Nanobody substitutions against guanylate kinase

The target is guanylate kinase: MRESATGAVMAGPRPVVLSGPSGAGKSTLLKMLMKEFNGLFGFSVSHTTRKPRPGEVNGKDYHYVSREVMQAGISNGEFIEHAEFSGNLYGTSKAAVQEVQARNLICILDIEMQGVKSIKKTDLNPIYISIQPPSMDILEKRLRDRKTESEESLQKRLRAASVDLEISKEPGLFDVVIVNDNLDDAYRELKGALIEEIQTVQGSTKA

The starting nanobody, numbered sequentially along its chain: QVQLQESGGGLVQAGGSLRLSCAASGNIPSNGFMGWYRQAPGKEREFVAAIIGDGDTYYADSVKGRFTISRDNAKNTVYLQMNSLKPEDTAVYYCASSLLIYWGQGTQVTVSS

A model of the two together, with the target as the first chain:
């Protein structure tokens, strides 16, 4: 069996990169999508250098690796994005996304903006979707109404969101930019951006 | 999709040697991660050795100098040469690929004193 033929045919559905600032409504929209199209979506399992906590299952919660192995994987270009948090490395490997695709599932990648540009350099060929608030004023109101963080934290979040918004306007970066003013309208746009891929996966499972 | 098949395990006396093999099929890049892990009864699965890239190798401290990992890309096979075996090396040895996404079913290694 030729690998190129099986790799191309068996690559599976295009992954979806879902990006946007905290407070733009990504989580809510994603929950609506997965509820309506139950069983068509999956998430890649991240790699981490931290040790498993009690009750965590390798291959389900994380792929647990040593720091040395993870750094080697980073250096060998096996991660599409990675970050350090509290002394541990975390990352999304290309192979983890491909594993979801091999199960005939649309892999959802909830990726911050810097990761979006990194993924563009890969051959994953995802659908790129940005979810944005209607304005920075509205985002600020939404975040303040939560009453969950200090003013310092809020301002840091707003600065990051402002940069995210400006970058999202870059021509060719995203296939679709969805402004989440009305939730139902934003959901309709999200569904519309994915409907061809959803129908392709549904057709494969029916056949 | 990747499938891994280990072989070469068995019973050996302390101080002896074994060579494990892991044949891989499916979509594995020739320079990708391949590694060996082991699990003794009642213990967590632990890292043993890995090979990645142009032959960069990594070893757990407990096996350095005694174990050697190598790869034959033409056969899509990774090997673990285990020398100077000790009773504490007794475990089921698992082959892993793609940064631990895919695993074999394991091969038993038993080192008698």
């Amino acid at each position: 069996m030729r690998e190129s033929a099986t790799g191309a045919v068996m690559a599976g559905p295009r992954p979806v990169v879902l990006s946007g600032p905290s407070g733009a409504g990504k989580s809510t929209l994603l929950k609506m999508l997965m509820k309506e199209f139950n069983g068509l979506f999956g998430f890649s399992v991240s790699h981490t250098t931290r040790k498993p906590r009690p009750g965590e299952v390798n291959g389900k919660d994380y792929h647990y690796v040593s720091r040395e192995v993870m750094q080697a994987g980073i250096s060998n270009g096996e991660f599409i994005e990675h970050a350090e948090f509290s002394g541990n490395l975390y990352g999304t490997s290309k192979a983890a996304v491909q594993e979801v695709q091999a199960r005939n599932l649309i892999c959802i990648l909830d990726i911050e903006m810097q990761g979006v540009k990194s993924i563009k350099k890969t051959d994953l060929n995802p659908i790129y979707i940005s979810i944005q608030p209607p304005s920075m004023d509205i985002l600020e109101k939404r975040l303040r109404d939560r009453k969950t963080e200090s003013e310092e934290s809020l301002q840091k979040r707003l600065r990051a969101a402002s940069v995210d918004l400006e970058i999202s306007k870059e021509p060719g970066l995203f296939d679709v930019v969805i402004v989440n003013d009305n939730l139902d309208d934003a959901y309709r746009e999200l569904k519309g951006a994915l409907i061809e891929e959803i129908q392709t996966v549904q057709g494969s499972t029916k056949a | 999709q990747v499938q891994l098949q280990e072989s070469g395990g068995g019973l050996v006396q302390a101080g002896g040697s074994l060579r494990l093999s892991c044949a891989a099929s499916g979509n594995i890049p020739s320079n990708g991660f391949m590694g060996w892990y082991r699990q003794a009864p009642g213990k967590e699965r632990e890292f043993v050795a890995a090979i990645i890239g142009d032959g960069d190798t990594y070893y757990a401290d407990s096996v350095k100098g005694r174990f050697t990992i190598s790869r034959d890309n033409a056969k899509n096979t990774v090997y673990l040469q285990m020398n100077s075996l000790k009773p504490e090396d007794t475990a089921v040895y698992y082959c892993a690929s793609s940064l631990l996404i895919y695993w074999g079913q394991g091969t038993q290694v038993t080192v008698s004193s």

Every structure and outcome here is a computed view of the interface, and none is a laboratory measurement.

The first variant is S98→N + L99→R, in CDR3. Binder S98 grazes target H47 and A95, while L99 makes a backbone hydrogen bond to H47 and rests against target H47, G73, E78 and F79. The modeled complex suggests that the pair loosens binding relative to the starting design, which remains the current lead. No reliable pose emerges, though a long, charged arginine may suit the partly aromatic patch poorly.

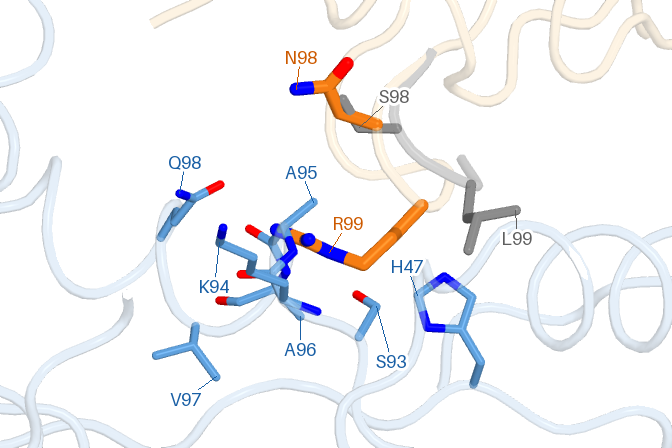
S98→N + L99→R overlaid on the earlier pose near target H47 and A95, with old side chains gray, new ones orange and target residues blue. The close-ups each come from a single predicted structure, whose polar contacts are dashed; the text follows the consensus of the predictions, so the two can differ.

F33→W + Y102→W enlarges two aromatics. In CDR1, F33 lies against target V69 and has a backbone hydrogen bond to E78; in CDR3, Y102 leans on target E99. The pair is predicted to impair binding. The variant cannot be placed with confidence, so it is unclear whether either larger ring crowds its site.

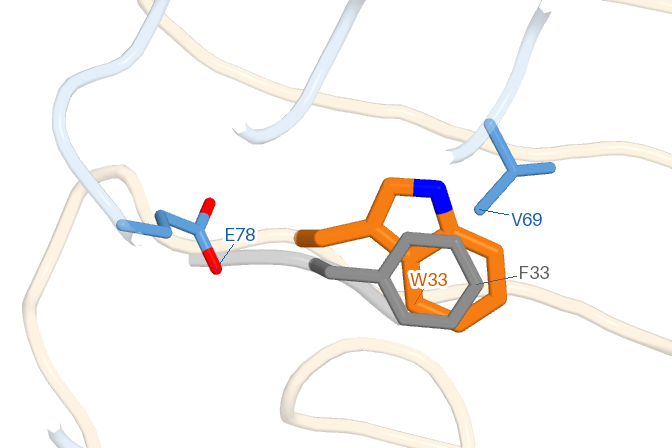
F33→W beside target V69 and E78.

G26→A + G32→S replaces two CDR1 glycines. G26 has no steady target contact, and G32 brushes target N76 and E78. The change is expected to weaken binding. There is no dependable pose to explain this, although losing glycines could restrict the shapes open to the loop.

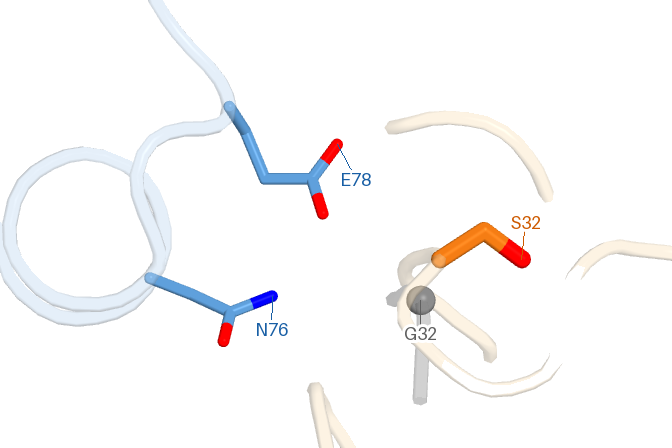
G32→S beside target N76 and E78.

I52→H + G53→T alters CDR2, where I52 sits against target A72 and N76 and G53 just reaches N76. The short version of the prediction: likely worse binding. The new contacts are uncertain. A polar histidine may be a poor substitute for isoleucine on this target helix, or threonine may need more room than glycine leaves.

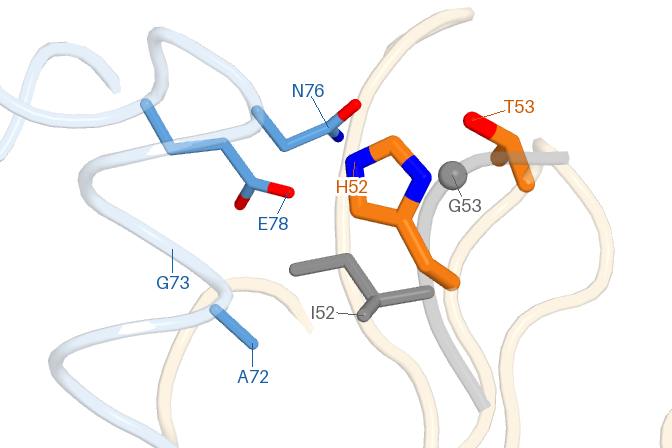
I52→H + G53→T overlaid on the earlier pose near target A72 and N76.

G32→R + S98→A changes two lightly engaged residues, G32 near target N76 and E78, and S98 near target H47 and A95. Carrying both, the nanobody is predicted to bind about as well as the current lead, and the pair is not kept. Binder R32 lies along target E78 and forms a salt bridge with it, but the backbone hydrogen bonds from binder N31 to target N76 and binder F33 to target E78 disappear. The gain and the losses plausibly cancel.

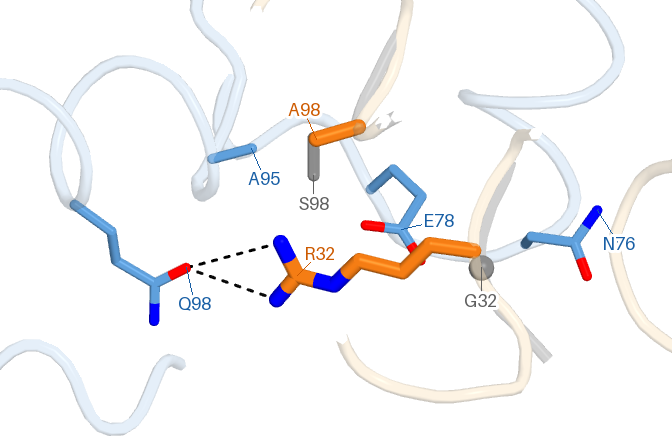
G32→R + S98→A with target N76, E78 and A95.

F33→L + L99→Y removes the ring beside target V69 and adds one where leucine meets target H47, G73, E78 and F79. The modeling suggests looser binding than the current lead. It gives no trustworthy pose; tyrosine may be too large for its site, or leucine may cover V69 less well than an aromatic does.

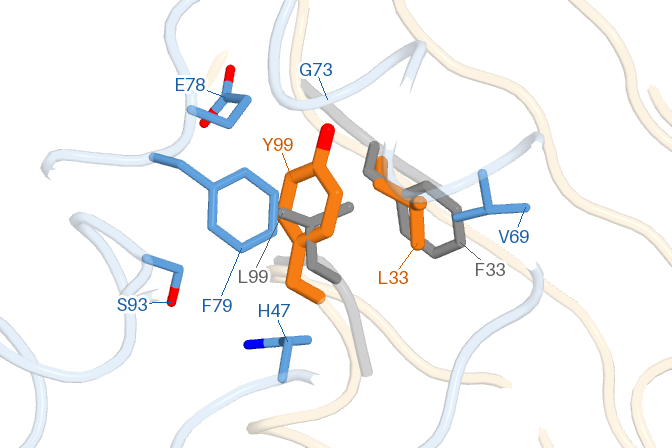
F33→L + L99→Y among target H47, V69, E78 and F79.

S98→G + L99→V shortens the serine near target H47 and A95 and the leucine on the target's H47 and F79 patch. This is predicted to improve binding, and the variant becomes the current lead. V99 keeps the backbone hydrogen bond to target H47 and the packing with H47, E78 and F79, giving up G73, while G98 skims target H47, S93 and A95. The contacts alone do not explain the gain, but smaller residues may let CDR3 settle with less strain.

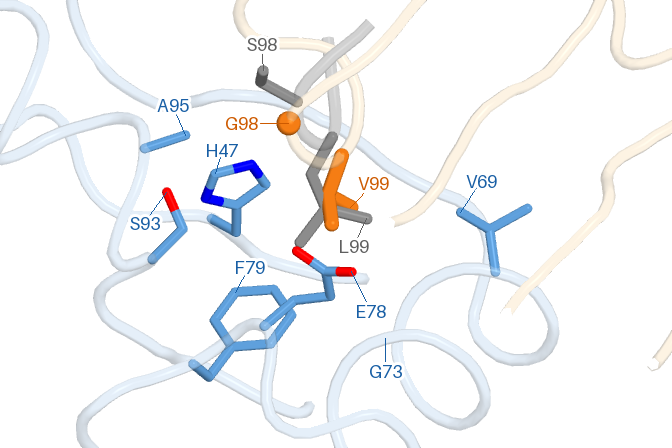
S98→G + L99→V among target H47, E78, F79 and A95.

N27→V + I101→L spans CDR1 and CDR3. N27 only grazes target Q98, whereas I101 nestles among target H47, H63, A95, A96 and E99. The pair is expected to weaken binding greatly, and no convincing pose remains. Since I101 is much more involved, moving its branch point away from the backbone is a plausible cause, though the two substitutions are not separated.

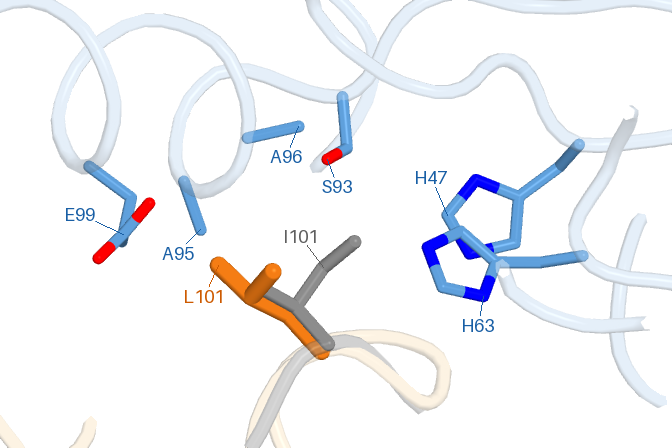
I101→L among target H47, H63, A95, A96 and E99.

N27→I + G53→L puts hydrophobic side chains at two glancing contacts, N27 with target Q98 and G53 with target N76. In short, predicted binding is much worse. The binder's placement is unresolved, but as with threonine earlier, a side chain at binder position 53 may obstruct the approach to N76.

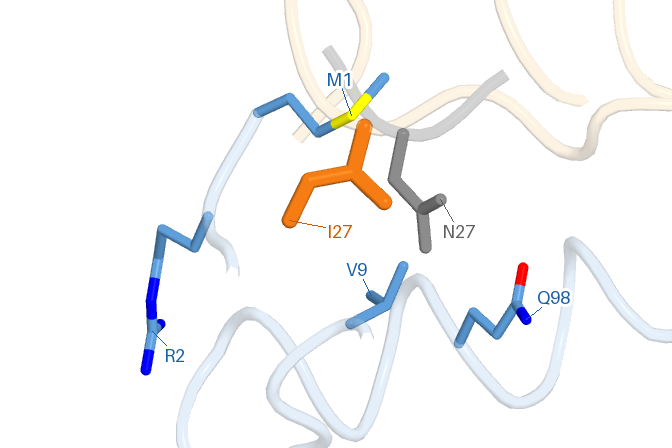
N27→I overlaid on the earlier pose near target M1, R2, V9 and Q98.

G26→L + G32→P returns to the CDR1 glycines, the first without a steady partner and the second close to target N76 and E78. With these, the nanobody is expected to be a far weaker binder than the current lead. No pose is reliable. Proline could distort the backbone between binder N31 and F33, both of which hydrogen-bond to the target.

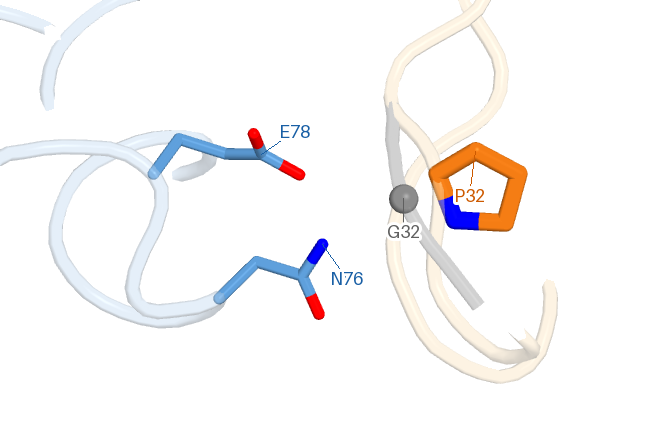
G32→P beside target N76 and E78.

N31→L + G98→R replaces a CDR1 residue with a backbone hydrogen bond to target N76, and the CDR3 glycine beside target H47, S93 and A95. The modeling points to much looser binding, with no well-defined complex. Arginine may be too bulky for a position that has accommodated serine, alanine and glycine, although losing N31 could also matter.

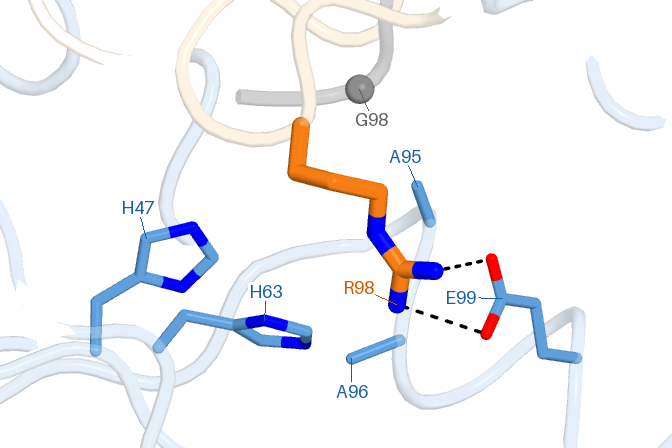
G98→R near target H47, H63, A95 and E99.

In M34→R + L100→G, the CDR1 methionine has no steady target contact, and the CDR3 leucine rests on target V65. The pair is expected to improve binding and joins the current lead. R34 also lacks a steady partner, and G100 only brushes target H63. Elsewhere, binder G53 gains a backbone hydrogen bond to target N76, while binder I52 leaves target A72. Removing the leucine may let the nanobody reseat slightly, but an indirect effect of R34 is also possible.

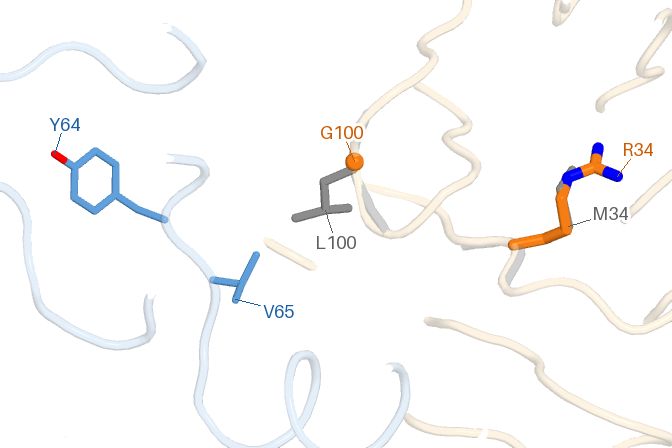
M34→R + L100→G with target Y64 and V65.

F33→W + I101→V enlarges the ring against target V69 and E78 and trims the side chain among target H47, H63, A95, A96 and E99. The variant is predicted to bind more tightly than the current lead, and both substitutions carry forward. W33 preserves the phenylalanine's contacts, including the backbone hydrogen bond to E78. V101 gives up only H47, and neighboring binder G100 gains a backbone hydrogen bond to target H63. Valine keeps isoleucine's branching in less space, which may draw the loop closer. Tryptophan also appeared in an unfavorable pair with Y102→W, so either that partner was responsible or its value depends on context.

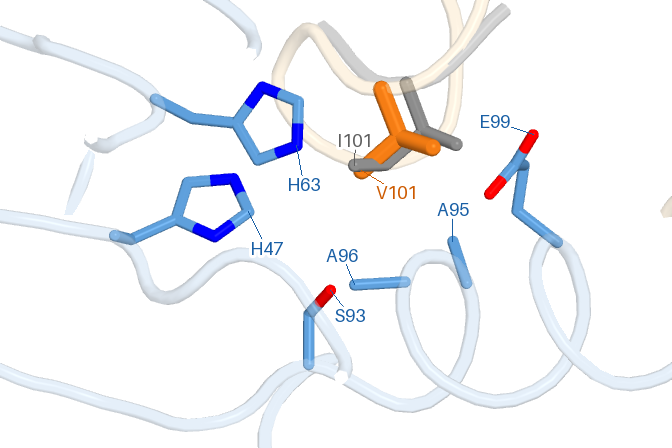
I101→V among target H47, H63, A95, A96 and E99.

Y58→E + Y102→F replaces the CDR2 tyrosine lying across target E68 and A72, and the CDR3 tyrosine against target E99. The prediction in brief: likely far worse binding. E58 holds no steady contact, and binder G53 loses its hydrogen bond to target N76, even though binder I52 regains target A72 and F102 spreads over target A95, Q98 and E99. A reasonable inference is that glutamate sacrifices the ring's packing and is repelled by target E68.

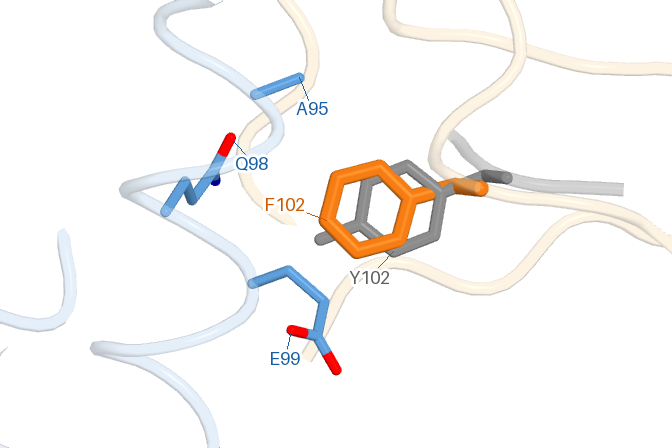
Y102→F beside target A95, Q98 and E99.

G32→K + G53→I adds side chains where G32 skims target N76 and E78 and G53 makes its backbone hydrogen bond to N76. Carrying them, the nanobody is predicted to bind much more weakly than the current lead. No credible pose shows why. Because position 32 accepted arginine earlier, crowding at position 53 is the stronger suspect.

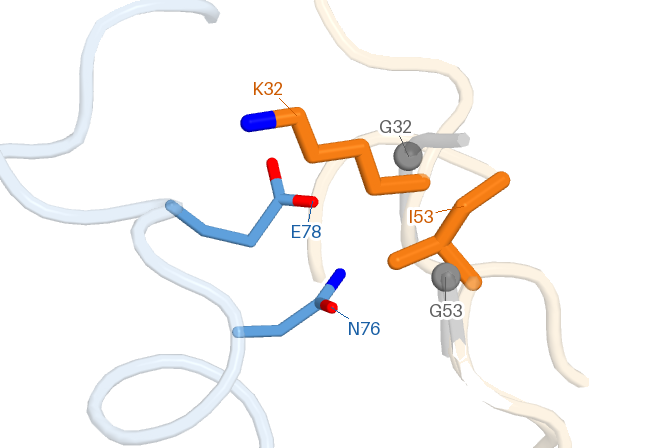
G32→K + G53→I beside target N76 and E78.

Y58→F + Y102→P removes the hydroxyl from the tyrosine on target E68 and A72, and puts proline in place of the one on target E99. The modeling suggests sharply loosened binding and leaves the pose in doubt. Proline may disrupt CDR3 as well as forfeit the aromatic contact, but a role for the Y58 hydroxyl cannot be excluded.

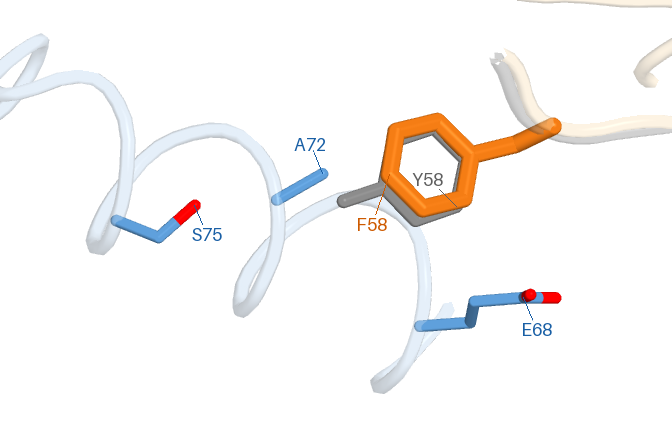
Y58→F overlaid on the earlier pose near target E68, A72 and S75.

The best design overall carries F33→W + M34→R + S98→G + L99→V + L100→G + I101→V. It has a confidently modeled interface and is predicted to bind far better than the start.

Its sequence: QVQLQESGGGLVQAGGSLRLSCAASGNIPSNGWRGWYRQAPGKEREFVAAIIGDGDTYYADSVKGRFTISRDNAKNTVYLQMNSLKPEDTAVYYCASGVGVYWGQGTQVTVSS

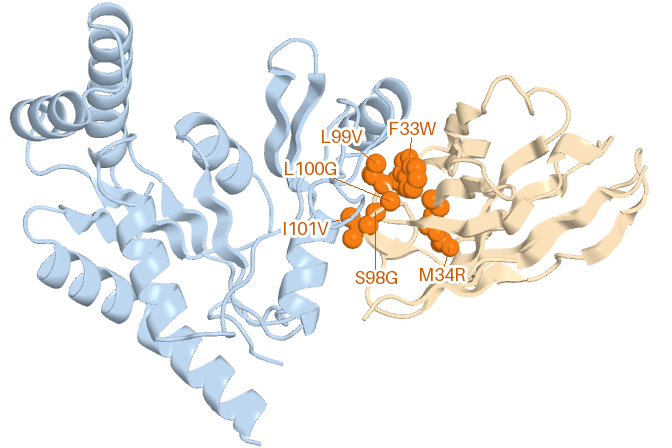
The final complex, with the target pale blue, the binder pale orange and side chains that differ from the start as orange spheres.

Against this target, the predictions favor a CDR3 with small side chains and an accessible backbone. Binder V99 covers target H47, E78 and F79, V101 fits among target H63, A95, A96 and E99, and glycines occupy positions 98 and 100. Backbone hydrogen bonds tie binder V99 to target H47, binder G100 to target H63, binder W33 to target E78, and binder N31 and G53 to target N76.

Around that core, the favored design uses aromatic and hydrophobic packing: W33 and framework F47 on target V69, I52 on target N76, Y58 on target E68 and A72, and Y102 on target E99. The predictions argue against bulky residues at binder positions 98 and 99, leucine at 101, replacing G53, an acid at 58, and proline at 32 or 102. They also show no benefit from a salt bridge gained at the cost of backbone hydrogen bonds. Every variant changes two residues, so each single-position preference remains an inference.